An antibody Fv against the tail fibre assembly protein gpK

An arginine projects from a helix of our target, offering a partner both a positive charge and a long flank to lean on. The target is a virus tail fibre assembly protein, lambda gpK, from Pseudomonas, possibly just one domain of it. Every structure and every effect on binding here is computed by a predictive model, and none is measured.

Here is the target: MNVFAEVGGNQQQIGGDCPEGWIVMTDARPDGEDTLDYVARSDGTWVIDSRIIRERSVRVEIDWQAAEMALIADQLIAIEDDDPSALPGTDRQWRDYRTKVRAWKDGAEHYPDSAFRPVQPG

And here is the starting Fv: VH: QVQLQESGPGLVKPSQTLSLTCTVSAYSISSGPGWNWIRQHPGKGLEWIGYIVLNGKTFYNPSLKSRVTISRDTSKNQFSLKLSSVTAADTAVYYCARRGPLLPLDSWGQGTTLTVSS VL: DIQMTQSPSSLSASVGDRVTITCRASQNIDYAVAWYQQKPGKVPKPLIYSASFLQSGVPSRFSGSGSGTDFTLTISSLQPEDVATYFCHQDYDPKQTFGAGTKLELK

Structure prediction before any mutation:
């Protein structure tokens, strides 16, 4: 069974004649949840693309940041109201956290690795 | 968990061909994207020698290409390095390593020392 | 061929210091940089992949940054066990290359 792909692409063709400008791959693109993250390299191998990893991770972190900024806004109101359901931490600590979450973007240390997100007070 | 182990003669005379074998266990060499040889001269940095991908295609460091052959034996789950016309300058620790889907060198062997001496 | 110019070749620092090591690629290689640590007498081990992602089990004081041609490895607060030689590596091209290495020592 021959597998063909274009270098830098995710799409594969199984069988038939090699499309113009495509190459013979060493194997089919890996299956699984991350199958669309693989690209063909000029050596005929499938590898997870550094650019795709980063772009997907950035999107996840943007979504997390938006949700977390909303949570912080609600928490700061709860603290001001002396709401007994407020999460642990002082107004100052939550405001400092907000600054860190707002700065959690391209250029921040470890960004976009979710393991290194700013950590809530308390 | 994949394990790699280099083996070879330890000592080779100048002008001979060095032959090293990497034995892979707990993982099929037919499953990985590729299989590398790297070396390190005494007190020096790392030098990539080349690698072989699943269909047998090879890629070599241009400075070594004329003397290097990398091959595989899938029935023994091994891949090998031959380096011809060795000199004292080829004295080094030789490592084999797996190309992973994310990391280009995700699993390394322990290394084997090869000395070229008259 | 892609060359990786690593600097400095060696450096000495004290425990607690921030340490930065750089690599410059001879062409745009996007994020295709990995960093490896080699302690004396040991095999190299991966630290960072895709320029900025920390390998599992690596202490958080290590970080990577950069894209295109300029890349850095940073140790935010040097520890005694970080004495090692550090190598950058590119796999953008099937013909892979290492930087020359940076030997890190304690003062």

I mark heavy-chain residues HC and light-chain residues LC, numbered sequentially along each chain. That arginine is target R54, and the light chain covers its helix and a loop running through target P112. The heavy chain lies mainly along the target stretch from D43 to I48. The starting design is our first running best.

1. We begin with HC N55->T. Of the two, the running best and this mutant, the running best is predicted to be the far better binder. The asparagine, in CDR-H2, rests against target T26, while the mutant cannot be placed on the target with confidence. Threonine branches close to the backbone and may not suit this loop.

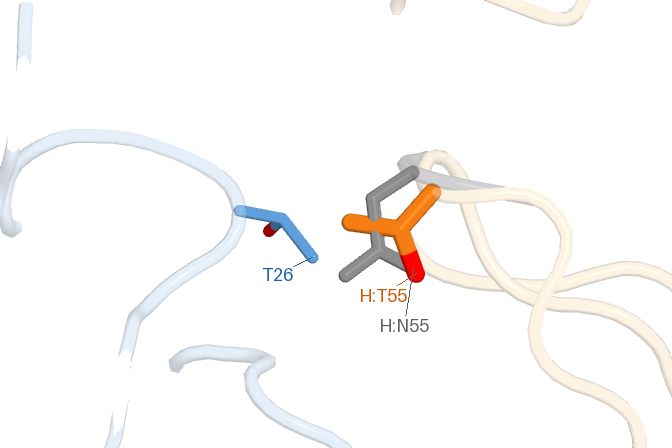
HC N55->T beside target T26, with the old side chain gray, the new one orange and target residues blue. In every panel, a dashed line is a polar contact in that particular model; a bond that most other predictions lack is treated as absent in the text.

2. When it comes to LC S50->L, predicted binding gets much worse. This CDR-L2 serine sits against the target's own S50 and hydrogen bonds to it. With leucine, the model finds no dependable arrangement. I infer that the spot wants something small and polar, whereas leucine is bulkier and cannot make the bond.

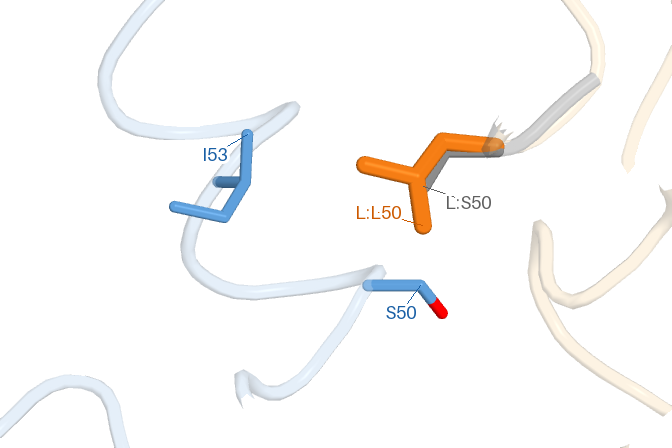
LC S50->L with target S50 and I53.

3. Take HC P101->S/L102->V against the running best: the prediction is roughly a tie. In CDR-H3, serine keeps proline's contact with target Y38 and its backbone hydrogen bond to target I48, but loses the packing against I48. Valine still meets I48 and adds target I53. Elsewhere, LC S50 loses its hydrogen bond and LC S63 stops packing against target E109. Gains and losses may balance, and we keep neither replacement.

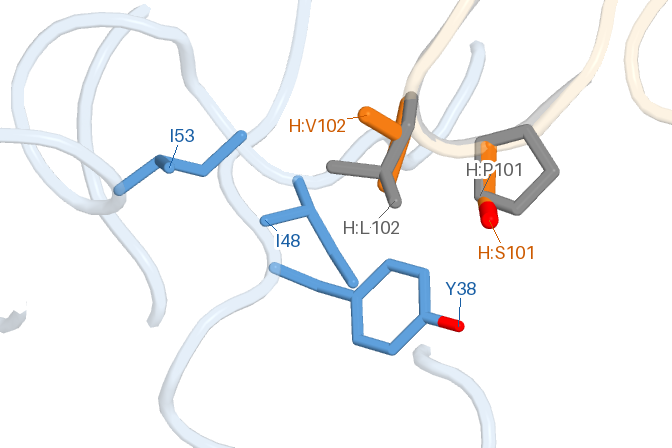
HC P101->S/L102->V with target Y38, I48 and I53.

4. On this prediction, HC N55->Y/L102->V would make binding far weaker. The original residues touch target T26 and I48 respectively, but the mutant's placement is too uncertain to read. Since valine was tolerated in the previous pair, I suspect the bulky tyrosine, though it is not tested alone.

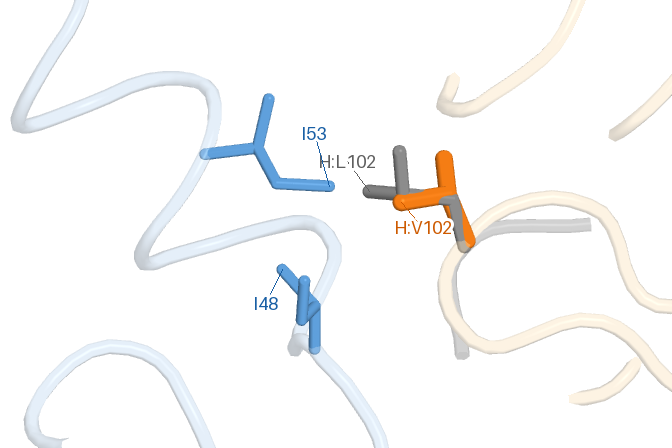
HC L102->V with target I48 and I53.

5. When introduced into this binder, LC Y31->Q is predicted to impair binding. The CDR-L1 tyrosine lies along target R54 and hydrogen bonds to it, a natural pairing of aromatic ring and arginine. The mutant has no trustworthy placement. Glutamine can hydrogen bond too, so the missing ring may be what matters.

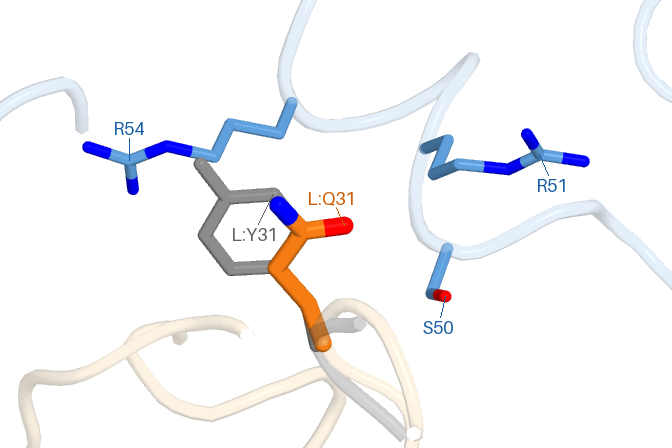
LC Y31->Q with target S50, R51 and R54.

6. Between LC D93->P and the running best, the model favors the running best by a wide margin. The aspartate, in CDR-L3, only grazes target R41, and the mutant does not settle convincingly on the target. So faint a contact hardly explains the loss. Proline might distort a loop whose LC D91 and P94 meet target R41 and D43.

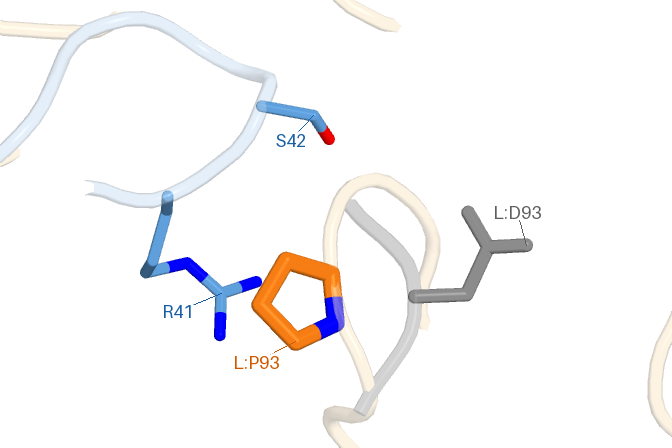
LC D93->P, laid onto the earlier design's pose, with target R41 and S42.

7. With LC Y31->A, modelled binding gets worse. Alanine has neither the ring nor the hydroxyl that tyrosine offers target R54, and again the placement is unreliable. Together with the glutamine result, this suggests a need for a broad aromatic face here.

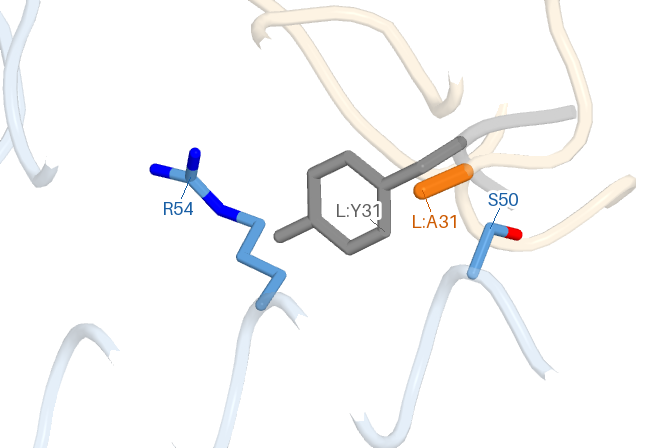
LC Y31->A with target S50 and R54.

8. Set HC L54->G against the running best, and the predicted advantage goes to the mutant. The CDR-H2 leucine merely brushes target T26 and D27, and glycine makes no lasting contact. Meanwhile HC P33 shifts from target T45 to V47. Perhaps glycine relaxes the loop, or removes a greasy side chain from polar surroundings. This mutant becomes the running best.

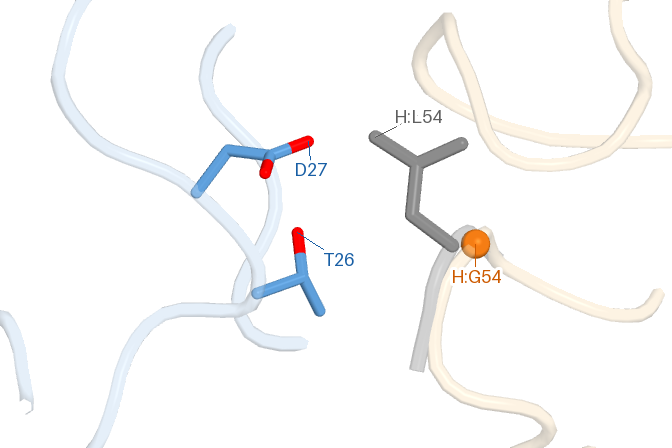
HC L54->G with target T26 and D27.

9. LC D30->S would, by this calculation, leave binding about the same. The CDR-L1 aspartate forms a salt bridge with target R51, which serine scarcely reaches, while LC F53 gains contact with target R54. Either that compensates, or the bridge is worth little, as exposed ones often are. We keep the aspartate.

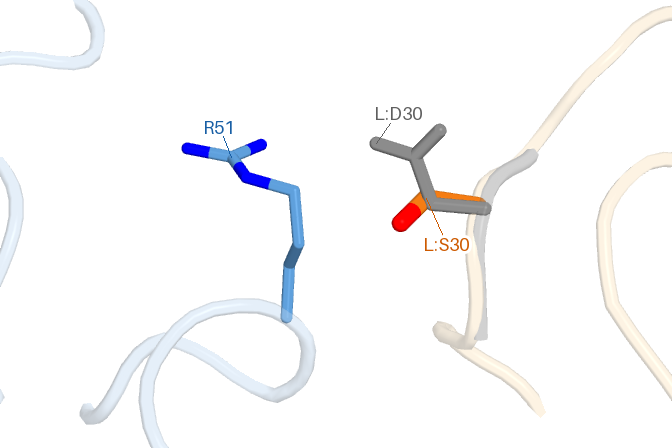
LC D30->S with target R51.

10. Introducing HC R99->Y/LC F53->Y is expected to impair binding severely. The CDR-H3 arginine leans on target V47, though it sits near the like charge of target R41. The CDR-L2 phenylalanine nestles against target I53 and P112. The model cannot seat the mutant reliably, so we cannot say which replacement does the harm, or whether relieving the repulsion could help.

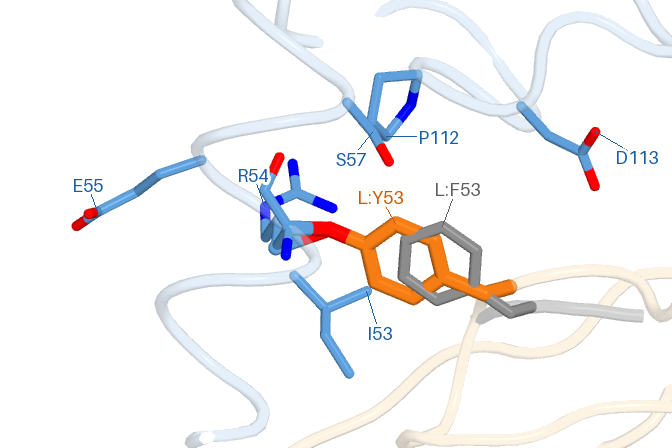
LC F53->Y with target I53, R54, E55, S57, P112 and D113.

11. Of HC Y51->H/LC A32->T and the running best, the better predicted binder is the mutant. Histidine, in CDR-H2, keeps tyrosine's hydrogen bond to target D43. Threonine, in CDR-L1, skims target S50 just as alanine does. Histidine is a plausible partner for a carboxylate, but the unchanged contacts do not explain the gain or assign it to either replacement. Both are carried forward.

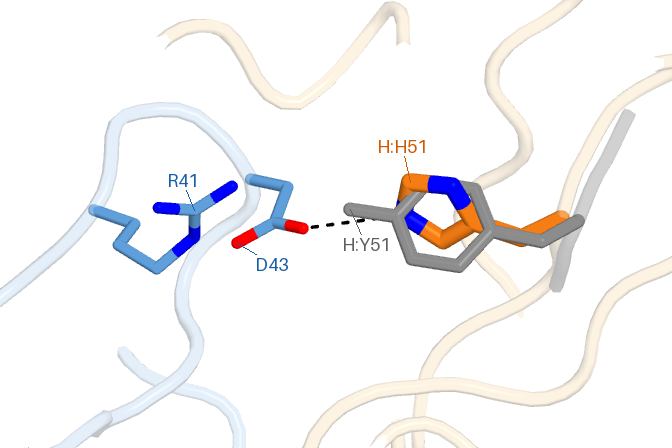
HC Y51->H with target R41 and D43.

12. As for HC L102->K, computed binding gets better. Lysine lies against target I48 as leucine does, presumably using its hydrocarbon stem. Its charged tip may be more comfortable in water, although no new contact accounts for the improvement. The lysine joins the running best.

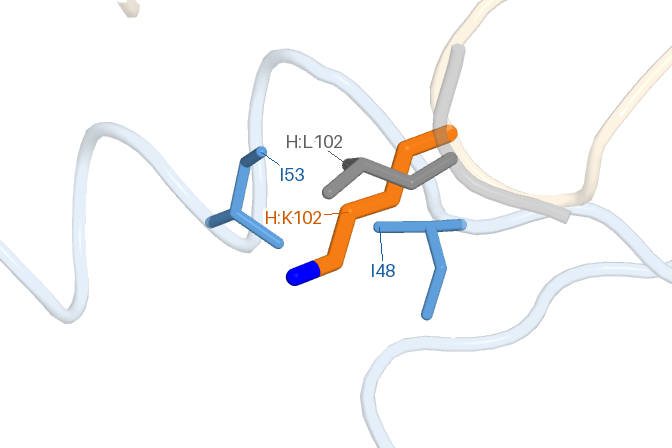
HC L102->K with target I48 and I53.

13. Compare HC V53->T/P101->K with the running best, and the predicted advantage stays with the running best. Valine, in CDR-H2, fits among target T26, D43 and T45, while threonine holds only T45. Lysine keeps the backbone bond to target I48 but gives up proline's contact with target Y38. HC N55 gains a hydrogen bond to target T26, and LC F53 loses target R54. Thinner packing is a likely cause, and either replacement could be responsible.

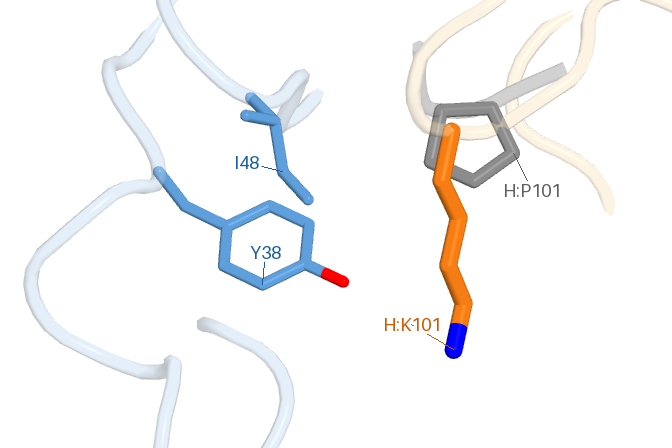
HC P101->K with target Y38 and I48.

14. In the model, LC F53->R would make binding much weaker. The phenylalanine ring now lies against target I53, R54, S57 and P112. Arginine offers only a hydrogen bond to S57, and LC S50 loses its bond to target S50. This patch appears to want a nonpolar ring, and a positive charge beside target R54 may add to the cost.

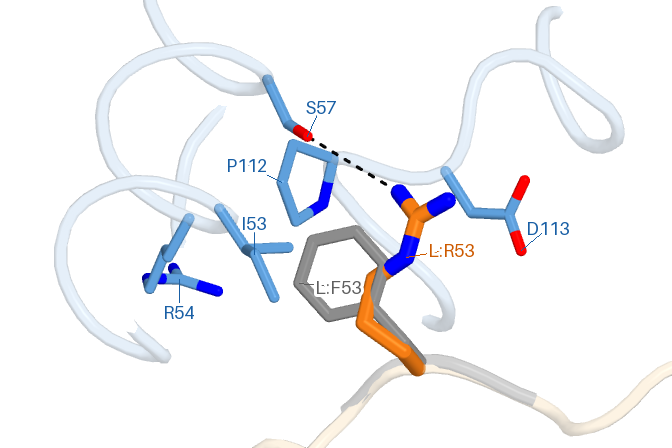
LC F53->R with target I53, R54, S57, P112 and D113.

15. Placed in this binder, HC P33->D/G34->A is predicted to impair binding. In CDR-H1, proline rests on target T45 and V47, and glycine has no consistent contact. Their replacements each just brush T45. HC K102 gains a salt bridge to target D34, but LC F53 slips away from target R54 and S57. Lost packing probably outweighs the bridge, though we cannot separate the two replacements, and we keep neither.

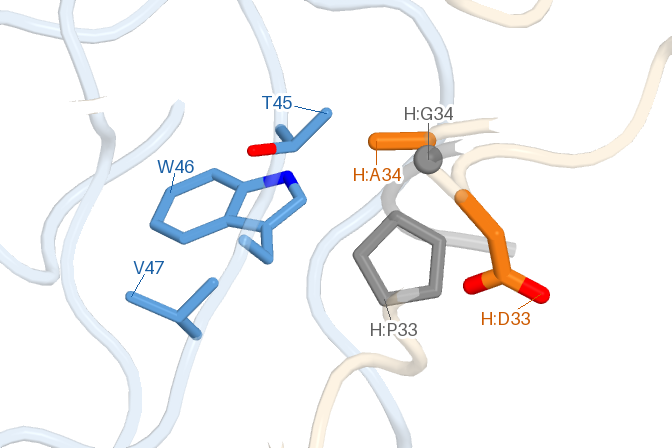
HC P33->D/G34->A with target T45, W46 and V47.

The best design overall therefore carries HC Y51->H/L54->G/L102->K and LC A32->T. It is predicted to bind far better than the start, with an interface modelled at moderate confidence.

Here is its sequence: VH: QVQLQESGPGLVKPSQTLSLTCTVSAYSISSGPGWNWIRQHPGKGLEWIGHIVGNGKTFYNPSLKSRVTISRDTSKNQFSLKLSSVTAADTAVYYCARRGPKLPLDSWGQGTTLTVSS VL: DIQMTQSPSSLSASVGDRVTITCRASQNIDYTVAWYQQKPGKVPKPLIYSASFLQSGVPSRFSGSGSGTDFTLTISSLQPEDVATYFCHQDYDPKQTFGAGTKLELK

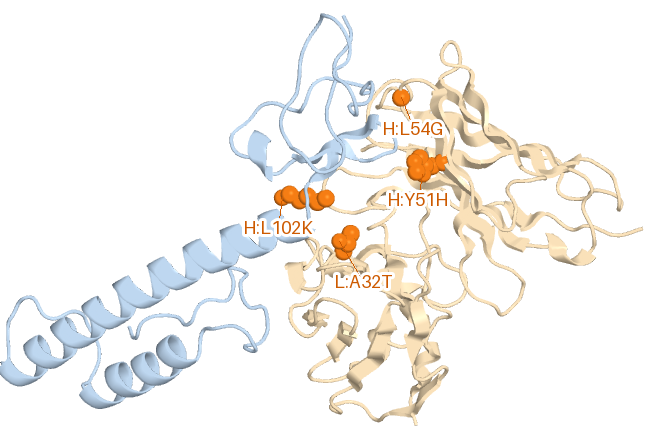
The whole final complex, with the target pale blue, the binder pale orange and side chains that differ from the start as orange spheres.

So what does this target want? Along its helix, the predictions favor aromatic rings: tyrosine at LC 31 against target R54, and phenylalanine at LC 53 between target I53 and P112. They favor a small hydrogen-bonding serine at LC 50, while the salt bridge from LC 30 looks dispensable.

On the heavy-chain side, they favor glycine at HC 54, asparagine at HC 55 and lysine at HC 102, beside target I48. On evidence from paired replacements only, they also favor compact nonpolar residues at HC 33 and 53, and histidine at HC 51 facing target D43, accompanied by threonine at LC 32. The backbone bond from HC 101 to target I48 survives both replacements tried there.

The predictions argue against removing either aromatic ring, and against leucine at LC 50, proline at LC 93 or threonine at HC 55. They also caution against giving up snug packing for a new hydrogen bond or salt bridge.